Client: The site on this target, a helix-turn-helix domain-containing protein, mixes small helix and loop residues with charged side chains. How does an antibody cover such a surface while satisfying the polar groups it takes away from water?

The target sequence is: MPRFLTLADVAEQLQISAAACYGLVHSGELPAFQIGGRGQWRVDAAKFDQFIEDRHAAARAMLAAENSSERSV

The starting antibody Fv is: VH: QVQLVQSGAEVKKPGASVKVSCKASGYTFTIYAIHWVRQAPGQGLEWMGYIRISNGDTKYNEKFRGKATMTSDTSASTAYMELSSLRSDDTAVYYCARETASGGSKFYWGQGTTVTVSS VL: DIVMTQSPSTLSASVGDRVTITCKASQDISSFLAWYQQKPGKAPKLLISDATTLESGVPSRFSGSGSGTEFTLTISSLQPDDFATYFCQQWFDHPFTFGQGTKLEIK

Folding the sequences together gives this model.
């Protein structure tokens, strides 16, 4: 796996549209930087792995909260 | 449900500073950035920048670099924006915002914090 | 910075009317545009994302169209709740920028 991914690589791996991937970068959710003058974005593979792990952690936390809420009723 | 609840209105004198808080709930605070937008009286909206909560990285609109400082406290699920060396033209409503779940840079907004700077 | 220009600045209309608000970008922004509604003393509310996608819970009388540099928000049959100020926002590039707003008033 290359150290740096293009936005096309990220969109393919996440199975999302190019527009949605572009949005992750511009919203500040996915760390990225530009090379060249216009829109050649690169994502560090390690930061992409951390982005994915953060989503897994959020999903686990949400499931734990749901289970607690169900029990309280 | 996603909520962003901001601190109350502030009245300040020129030269002072103010720190606005934005407490998040209803989602995992660290996976979204928090953006700040201002609206001066009778004017449109101006994007000030964001803070990426996961690592503290910031992006500022150059107009506000040196004026605004964005920070967060993940243990409190709270983002902050500090405005320094206040002037009368810093009088505005300041909103915090988070990207919607549908993706892109489209926002859920806090209720706004009015900062009034008067002599 | 990408300049977003809305027209008209003020629009007077009656309940039941069809109204159209236009937003022009100073450069091609593809479809990276959102429309917001704002009532006095309230935060903006997202209506349309990606130029054409209706946000969940927004009435179907709202629609968006356009791409590139010209975009349109349409309300097909005005209701009393629709009298507000409307803003477009581009999210193509930083800094994100907004149109100056269109105030929709009751005639």
């Amino acid at each position: 796996m290359p150290r740096f991914l293009t936005l096309a690589d990220v969109a393919e791996q996440l199975q999302i549209s190019a527009a949605a991937c572009y949005g992750l970068v511009h919203s500040g959710e996915l760390p990225a930087f530009q090379i060249g003058g216009r829109g050649q974005w690169r994502v560090d593979a390690a930061k992409f792995d951390q982005f994915i792990e953060d989503r897994h952690a959020a999903a686990r936390a949400m499931l734990a909260a749901e289970n607690s809420s169900e029990r309280s009723v | 449900q996603v909520q962003l609840v901001q601190s109350g209105a502030e009245v300040k004198k020129p030269g002072a500073s103010v720190k606005v808080s934005c407490k998040a709930s209803g989602y995992t605070f660290t996976i979204y950035a928090i953006h700040w937008v201002r609206q001066a009286p009778g004017q449109g909206l101006e994007w000030m920048g964001y803070i990426r909560i996961s690592n503290g990285d910031t992006k500022y609109n150059e107009k506000f670099r040196g004026k605004a400082t964005m920070t967060s406290d993940t243990s409190a699920s709270t983002a902050y924006m500090e405005l320094s060396s206040l002037r009368s033209d810093d009088t505005a409503v300041y909103y915090c915002a988070r990207e919607t779940a549908s993706g892109g840079s489209k926002f859920y907004w806090g209720q706004g914090t009015t900062v009034t700077v008067s002599s | 910075d990408i300049v977003m220009t809305q027209s008209p600045s003020t629009l007077s209309a009656s309940v039941g009317d069809r109204v159209t608000i236009t937003c022009k970008a100073s450069q091609d922004i593809s479809s990276f545009l959102a429309w917001y509604q704002q009532k006095p003393g309230k935060a903006p509310k997202l209506l349309i994302s990606d130029a054409t996608t209706l946000e969940s819970g927004v009435p179907s009388r709202f629609s968006g169209s356009g791409s590139g540099t010209e975009f349109t928000l349409t309300i097909s049959s005005l209701q009393p709740d629709d009298f507000a100020t409307y803003f477009c926002q581009q999210w193509f590039d930083h800094p994100f920028t907004f149109g100056q707003g269109t105030k929709l008033e009751i005639k």

Consultant: We can judge that swap by swap, comparing each design with the parent, meaning the best design so far. All the structures and binding outcomes here come from computation, and none is a measurement. H: and L: mark the antibody's heavy and light chains, target residues have no prefix, and numbering is sequential along each chain.

Client: What happens with L:His94 to Arg?

Consultant: It is predicted to destabilize the complex. The position lies in CDR-L3, the light chain's third binding loop. Neither this design nor the start docks reliably, so contacts cannot explain the result.

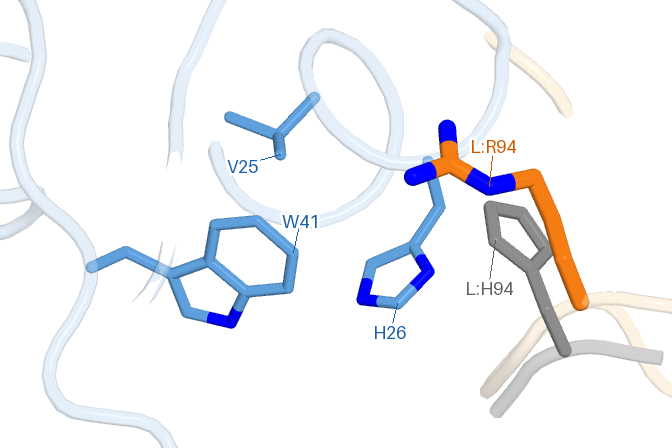
L:His94 to Arg is shown with the old side chain gray, the new one orange, and target Val25, His26 and Trp41 blue. In every panel, a dashed line is a polar contact in that particular model; the text follows the consensus of the predictions, so the two can differ.

Client: And H:Glu99 to Tyr, in CDR-H3?

Consultant: This swap is also predicted to destabilize the complex. An acid gives way to a large aromatic ring, but the antibody's placement remains too uncertain to assign either one a partner.

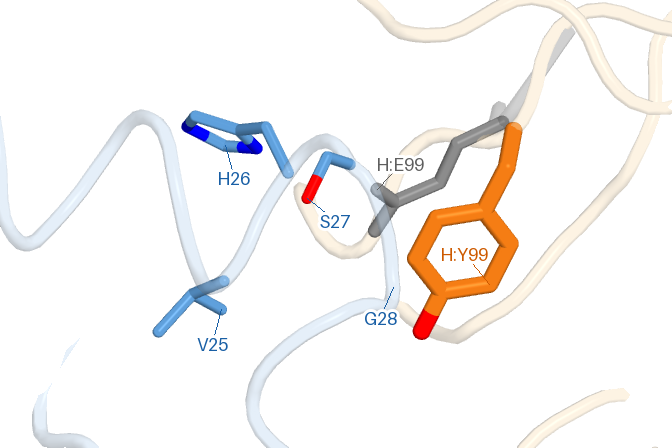
H:Glu99 to Tyr appears near target Val25 through Gly28, with the old binder laid onto the new pose.

Client: What about H:His35 to Tyr, in CDR-H1?

Consultant: The prediction is a destabilized complex, again without a dependable structure to say why. The start remains the parent.

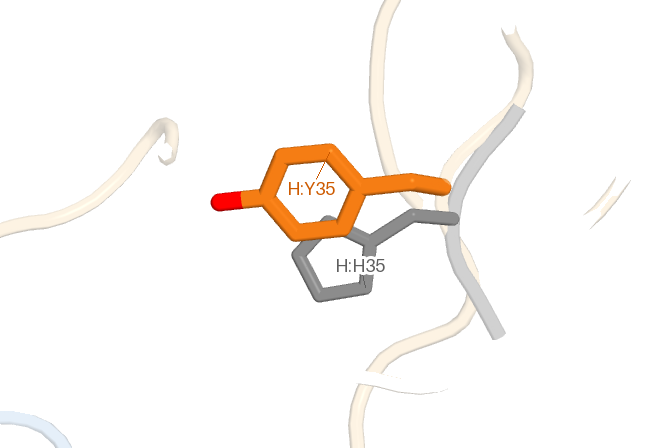
H:His35 to Tyr is shown with the old binder laid onto the new pose and no target residue close enough to draw.

Client: How does H:Glu99 to Val fare?

Consultant: It is predicted to stabilize the complex greatly, and this design becomes the parent. The antibody now takes a well-defined position, with H:Val99 resting against Ser27. Target Glu29 is nearby, so removing an acid may relieve charge repulsion. Since Tyr also removes the charge and does worse, valine's compact shape probably matters too.

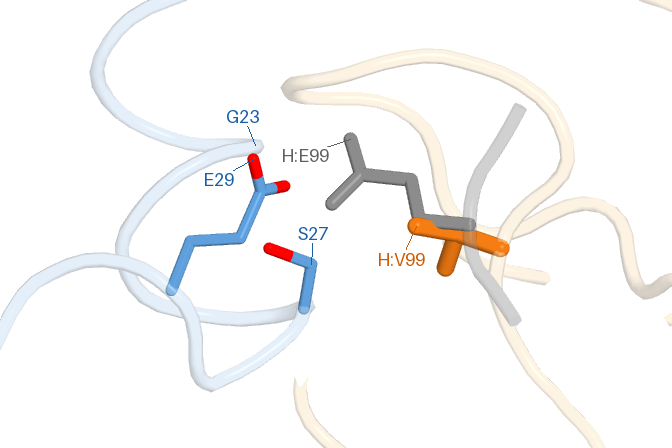
H:Glu99 to Val is drawn with target Gly23, Ser27 and Glu29.

Client: Suppose H:Asn55 to Val comes together with H:Ser102 to Asn.

Consultant: The pair is predicted to destabilize the complex. In CDR-H2, H:Asn55 only grazes Pro31, whereas H:Ser102 in CDR-H3 hydrogen-bonds to Glu29 and Arg55. Neither replacement holds a lasting contact. New packing elsewhere, of H:Tyr50 with Ser27, H:Val99 with Glu29 and L:Trp91 with Gly23, does not compensate. The serine's lost bonds are a plausible cause, though the swaps are not separated.

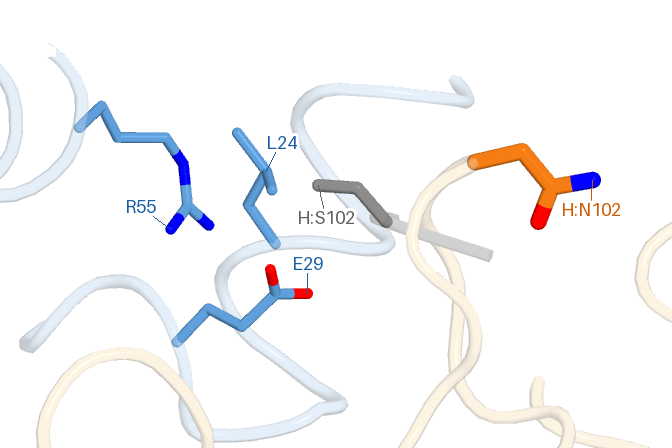
H:Ser102 to Asn is shown beside target Leu24, Glu29 and Arg55.

Client: What of H:Ala33 to Asn with L:Phe92 to Tyr?

Consultant: They are predicted to destabilize the complex severely. In the parent, H:Ala33 of CDR-H1 sits against Gly28, and the backbone of L:Phe92 in CDR-L3 hydrogen-bonds to Tyr22. The new design has no reliable placement. A close approach to glycine may leave little room for Asn, but the added tyrosine hydroxyl could also be responsible.

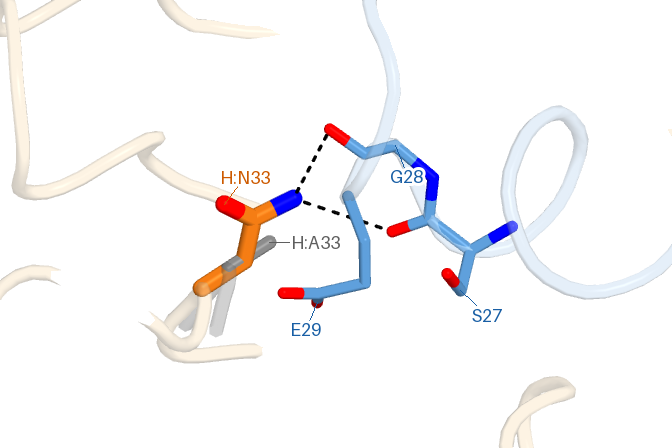
H:Ala33 to Asn appears with target Ser27, Gly28 and Glu29.

Client: What does H:Arg52 to Lys do in CDR-H2?

Consultant: It is predicted to destabilize the complex sharply. The arginine hydrogen-bonds to the Gly28 backbone and lies against Pro31, while the lysine design does not dock convincingly. Positive charge alone is apparently insufficient. Lysine's small ammonium tip may be a poor substitute for the flat guanidinium group against this loop.

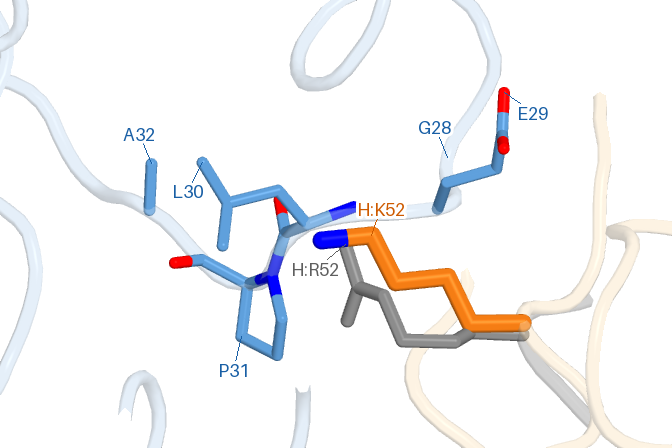
H:Arg52 to Lys is laid onto the parent's pose near target Gly28 through Ala32.

Client: And H:Arg52 to Asn, paired with H:Ser54 to Phe?

Consultant: A large destabilization is predicted here too. The design gives up the arginine that meets Gly28 and Pro31, and puts a bulky ring where serine just brushes Asp54. Its binding geometry is unresolved, and either swap could be at fault.

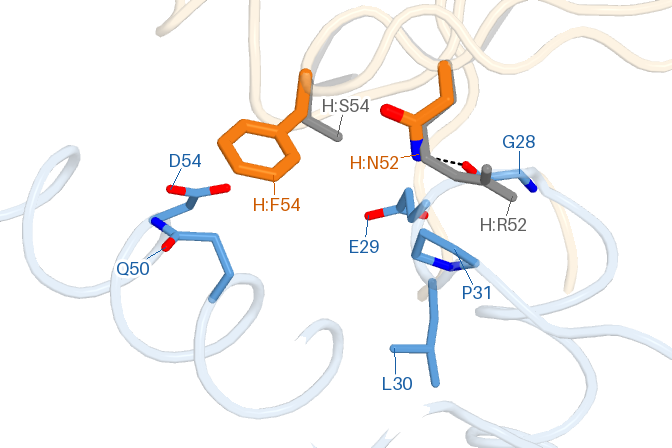
H:Arg52 to Asn and H:Ser54 to Phe are drawn with target residues including Gly28, Pro31 and Asp54.

Client: Back in CDR-H3, how about H:Gly103 to Tyr?

Consultant: That is predicted to destabilize the complex greatly. The glycine's backbone hydrogen-bonds to Glu29, and with Tyr no trustworthy arrangement emerges. Glycine allows tight approaches and unusual backbone angles, and this loop may need one or both.

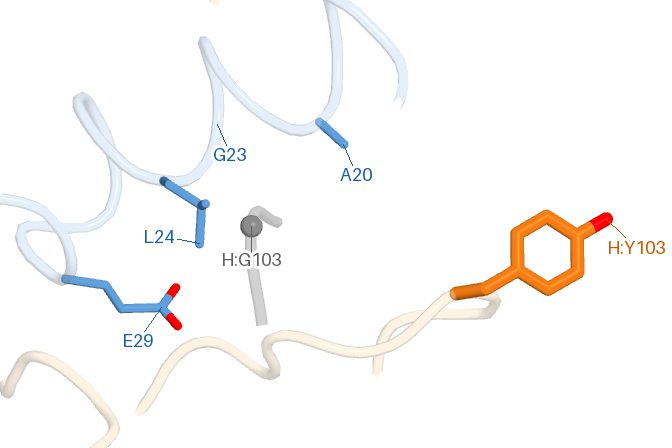
H:Gly103 to Tyr is laid onto the parent's pose beside target Ala20, Gly23, Leu24 and Glu29.

Client: What if H:His35 to Tyr is combined with H:Gly103 to His?

Consultant: The combination is predicted to destabilize the complex strongly. H:Tyr35 still touches Ser27, but the hydrogen bond that histidine makes to the Ser27 backbone moves to the His26 backbone. H:His103 loses the bond to Glu29, and L:His94 stops packing against His26. Both positions also suffer when changed alone, so both may contribute.

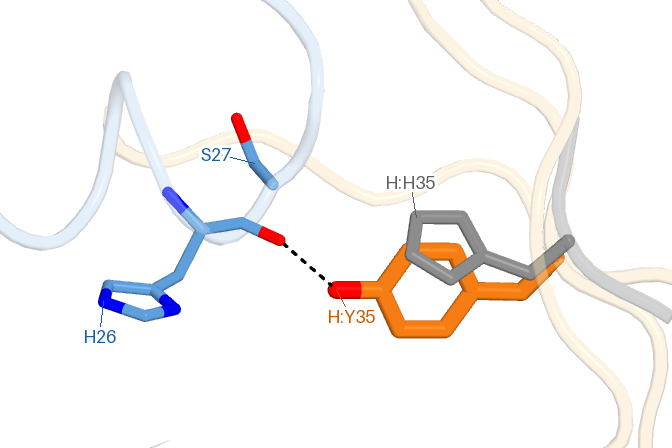
H:His35 to Tyr is shown with target His26 and Ser27.

Client: How do H:Ile31 to Leu and H:Ser105 to Leu fare together?

Consultant: They are predicted to stabilize the complex, and both join H:Val99 in the parent. In CDR-H1, H:Ile31 meets only Ala58, whereas leucine lies along Asp54, Arg55 and Ala58 and hydrogen-bonds to Arg55 through its backbone. In CDR-H3, H:Ser105 has no persistent partner, but leucine covers Gly23, His26 and Ser27. Even polar residues offer carbon surfaces for packing, which may explain the gain. Neither swap can take sole credit.

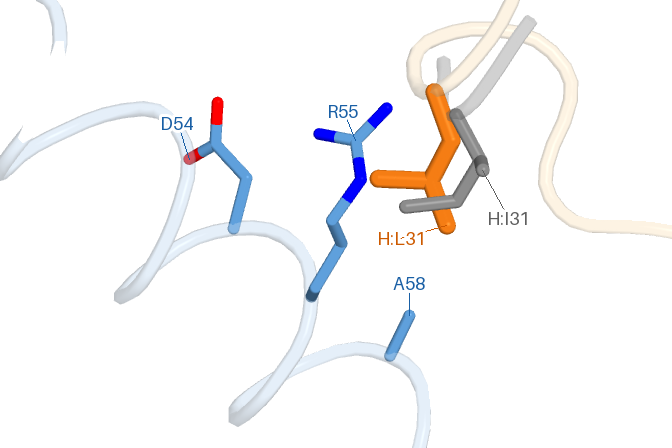
H:Ile31 to Leu appears beside target Asp54, Arg55 and Ala58.

Client: What about H:Thr100 to His?

Consultant: The swap is predicted to destabilize the complex. This CDR-H3 threonine makes only glancing contact with Glu29, and histidine finds no consistent partner. So small a change in contacts does not explain the result.

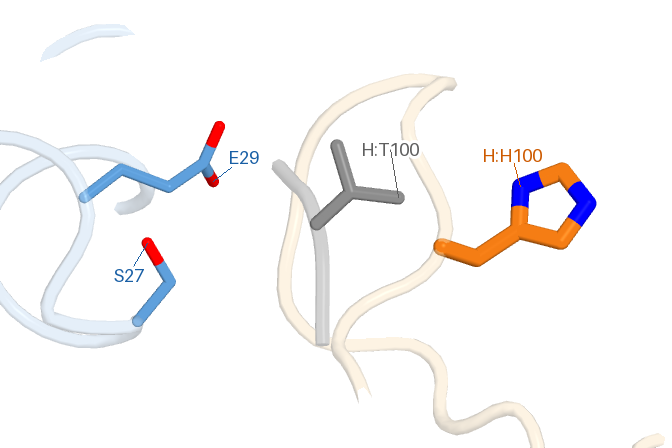
H:Thr100 to His is drawn with target Ser27 and Glu29.

Client: And H:Thr28 to Lys with H:Leu31 to Asn, both in CDR-H1?

Consultant: Together they are predicted to destabilize the complex severely. Both parent residues lean on Ala58, with the leucine also spanning Asp54 and Arg55. After the swaps, the docking is uncertain. Charged or amide side chains probably suit alanine's methyl group poorly, though their separate effects are unknown.

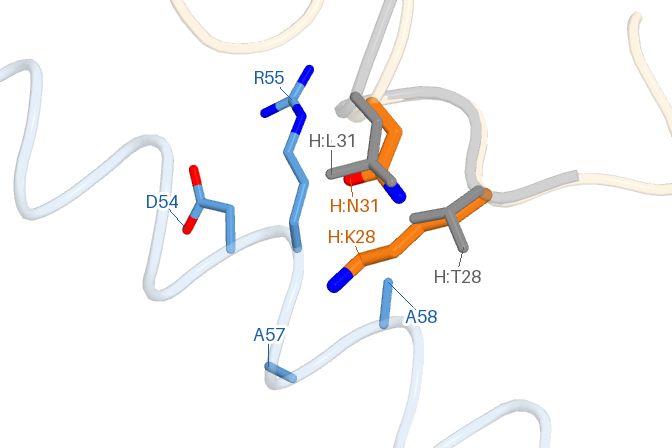
H:Thr28 to Lys and H:Leu31 to Asn are laid onto the parent's pose near target Asp54, Arg55, Ala57 and Ala58.

Client: What does H:Leu31 to Arg do alone?

Consultant: It is predicted to destabilize the complex greatly. Leucine's fit along Asp54, Arg55 and Ala58 gives way to an ill-defined binding mode. Arginine could in principle pair with Asp54, but it would also approach the like charge of Arg55. Taken with Ile and Asn, this suggests a preference for a nonpolar side chain.

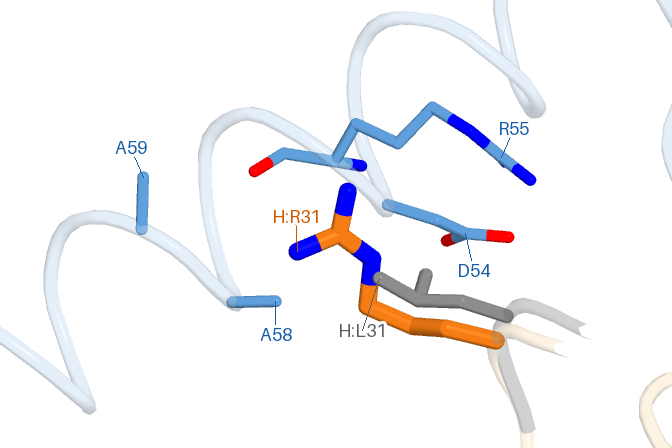
H:Leu31 to Arg is laid onto the parent's pose beside target Asp54, Arg55, Ala58 and Ala59.

Client: How about H:Arg52 to Val with L:Phe96 to Thr?

Consultant: The prediction is a strongly destabilized complex. Valine only skims Gly28, losing arginine's hydrogen bond and its reach to Pro31. In CDR-L3, threonine gives up phenylalanine's contact with His26. Elsewhere, H:Ala33 leaves Gly28 and L:His94 loses its bond to the His26 backbone, although L:Trp91 gains contact with Tyr22. Shortening both side chains seems to loosen their neighbours' fit as well.

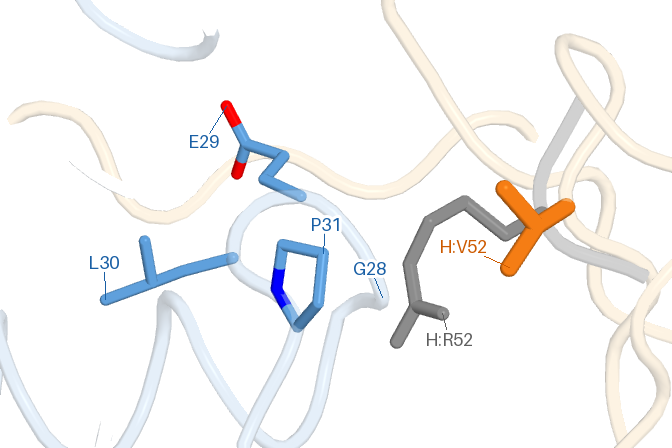
H:Arg52 to Val is shown with target Gly28 through Pro31.

Client: What happens with L:His94 to Leu?

Consultant: The complex's predicted stability is about unchanged, so the parent stays. Histidine both touches His26 and hydrogen-bonds to its backbone, while leucine keeps only the packing. That bond may be worth little once the cost of removing water from histidine is paid.

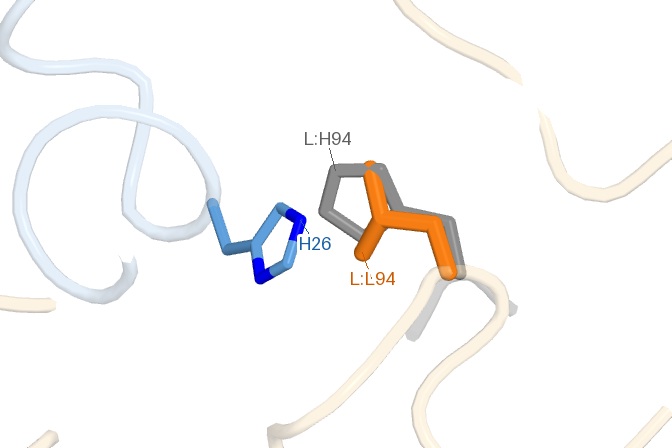
L:His94 to Leu appears next to target His26.

Client: And H:Arg52 to Met with L:His94 to Tyr?

Consultant: This pair is predicted to stabilize the complex, and both swaps pass into the parent. Methionine forgoes arginine's hydrogen bond but fits against both Gly28 and Pro31. Tyrosine keeps the His26 packing and backbone bond and adds a bond to the Val25 backbone. L:Asp93 also comes into contact with Arg38. Flexible nonpolar packing and tyrosine's longer reach may both help, but their shares cannot be separated.

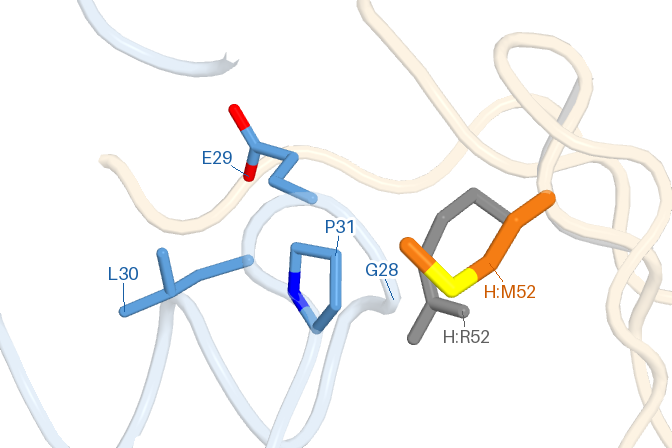
H:Arg52 to Met is drawn with target Gly28 through Pro31.

Client: What about H:Met52 to Asn?

Consultant: It is predicted to destabilize the complex, so methionine stays. Asparagine hydrogen-bonds to the Gly28 backbone, and H:Ser54 gains a bond to Asp54, but the packing against Gly28 and Pro31 disappears. Covering that loop appears to be worth more than these polar contacts.

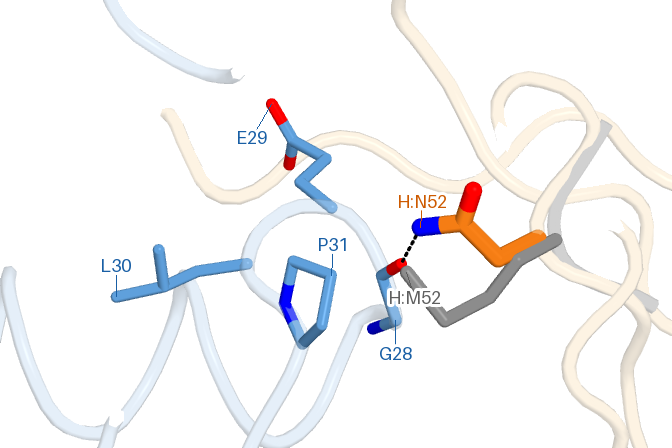
H:Met52 to Asn is shown beside target Gly28 through Pro31.

Client: Which design comes out best overall?

Consultant: The one carrying H:Leu31, H:Met52, H:Val99, H:Leu105 and L:Tyr94. Its complex is predicted to be far more stable than the start's, and its interface is modelled with confidence.

Its sequence is: VH: QVQLVQSGAEVKKPGASVKVSCKASGYTFTLYAIHWVRQAPGQGLEWMGYIMISNGDTKYNEKFRGKATMTSDTSASTAYMELSSLRSDDTAVYYCARVTASGGLKFYWGQGTTVTVSS VL: DIVMTQSPSTLSASVGDRVTITCKASQDISSFLAWYQQKPGKAPKLLISDATTLESGVPSRFSGSGSGTEFTLTISSLQPDDFATYFCQQWFDYPFTFGQGTKLEIK

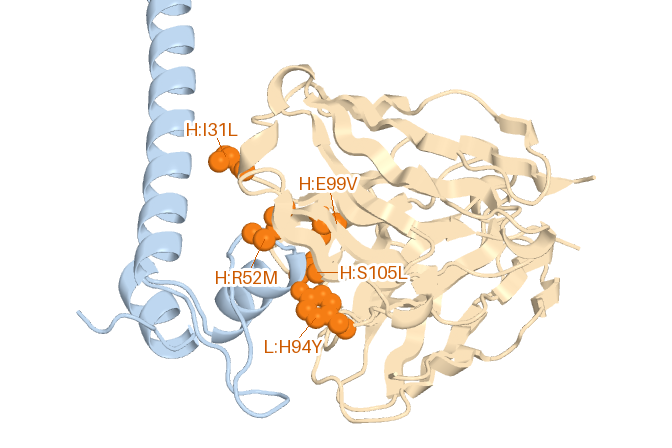
The whole final complex is shown with the target pale blue, the binder pale orange, and side chains that differ from the start as orange spheres.

Client: So what does this target want from a binder?

Consultant: The predictions favor close, mostly nonpolar packing from Gly23 to Pro31. That means compact H:Val99 at Ser27, small H:Ala33 at Gly28, H:Leu105 across Gly23, His26 and Ser27, and long, flexible H:Met52 reaching Pro31. On the helix bearing Ala58, they favor aliphatic H:Leu31 alongside H:Thr28.

They also favor the aromatic rings of L:Tyr94 and L:Phe96 around His26, with L:Tyr94 and H:His35 hydrogen-bonding to the target's backbone. L:Phe32 and the L:Phe92 backbone meet Tyr22, and L:Asp93 forms a salt bridge with Arg38.

They argue for keeping H:Thr100, H:Ser102 and H:Gly103 small, even though these are not among the final design's contacts. They disfavor an acid or a large ring in place of H:Val99, polar or charged replacements for H:Leu31, and lysine or short side chains in place of H:Met52. Here, a nearby charge or an extra hydrogen bond appears to be a poor reason to give up good packing.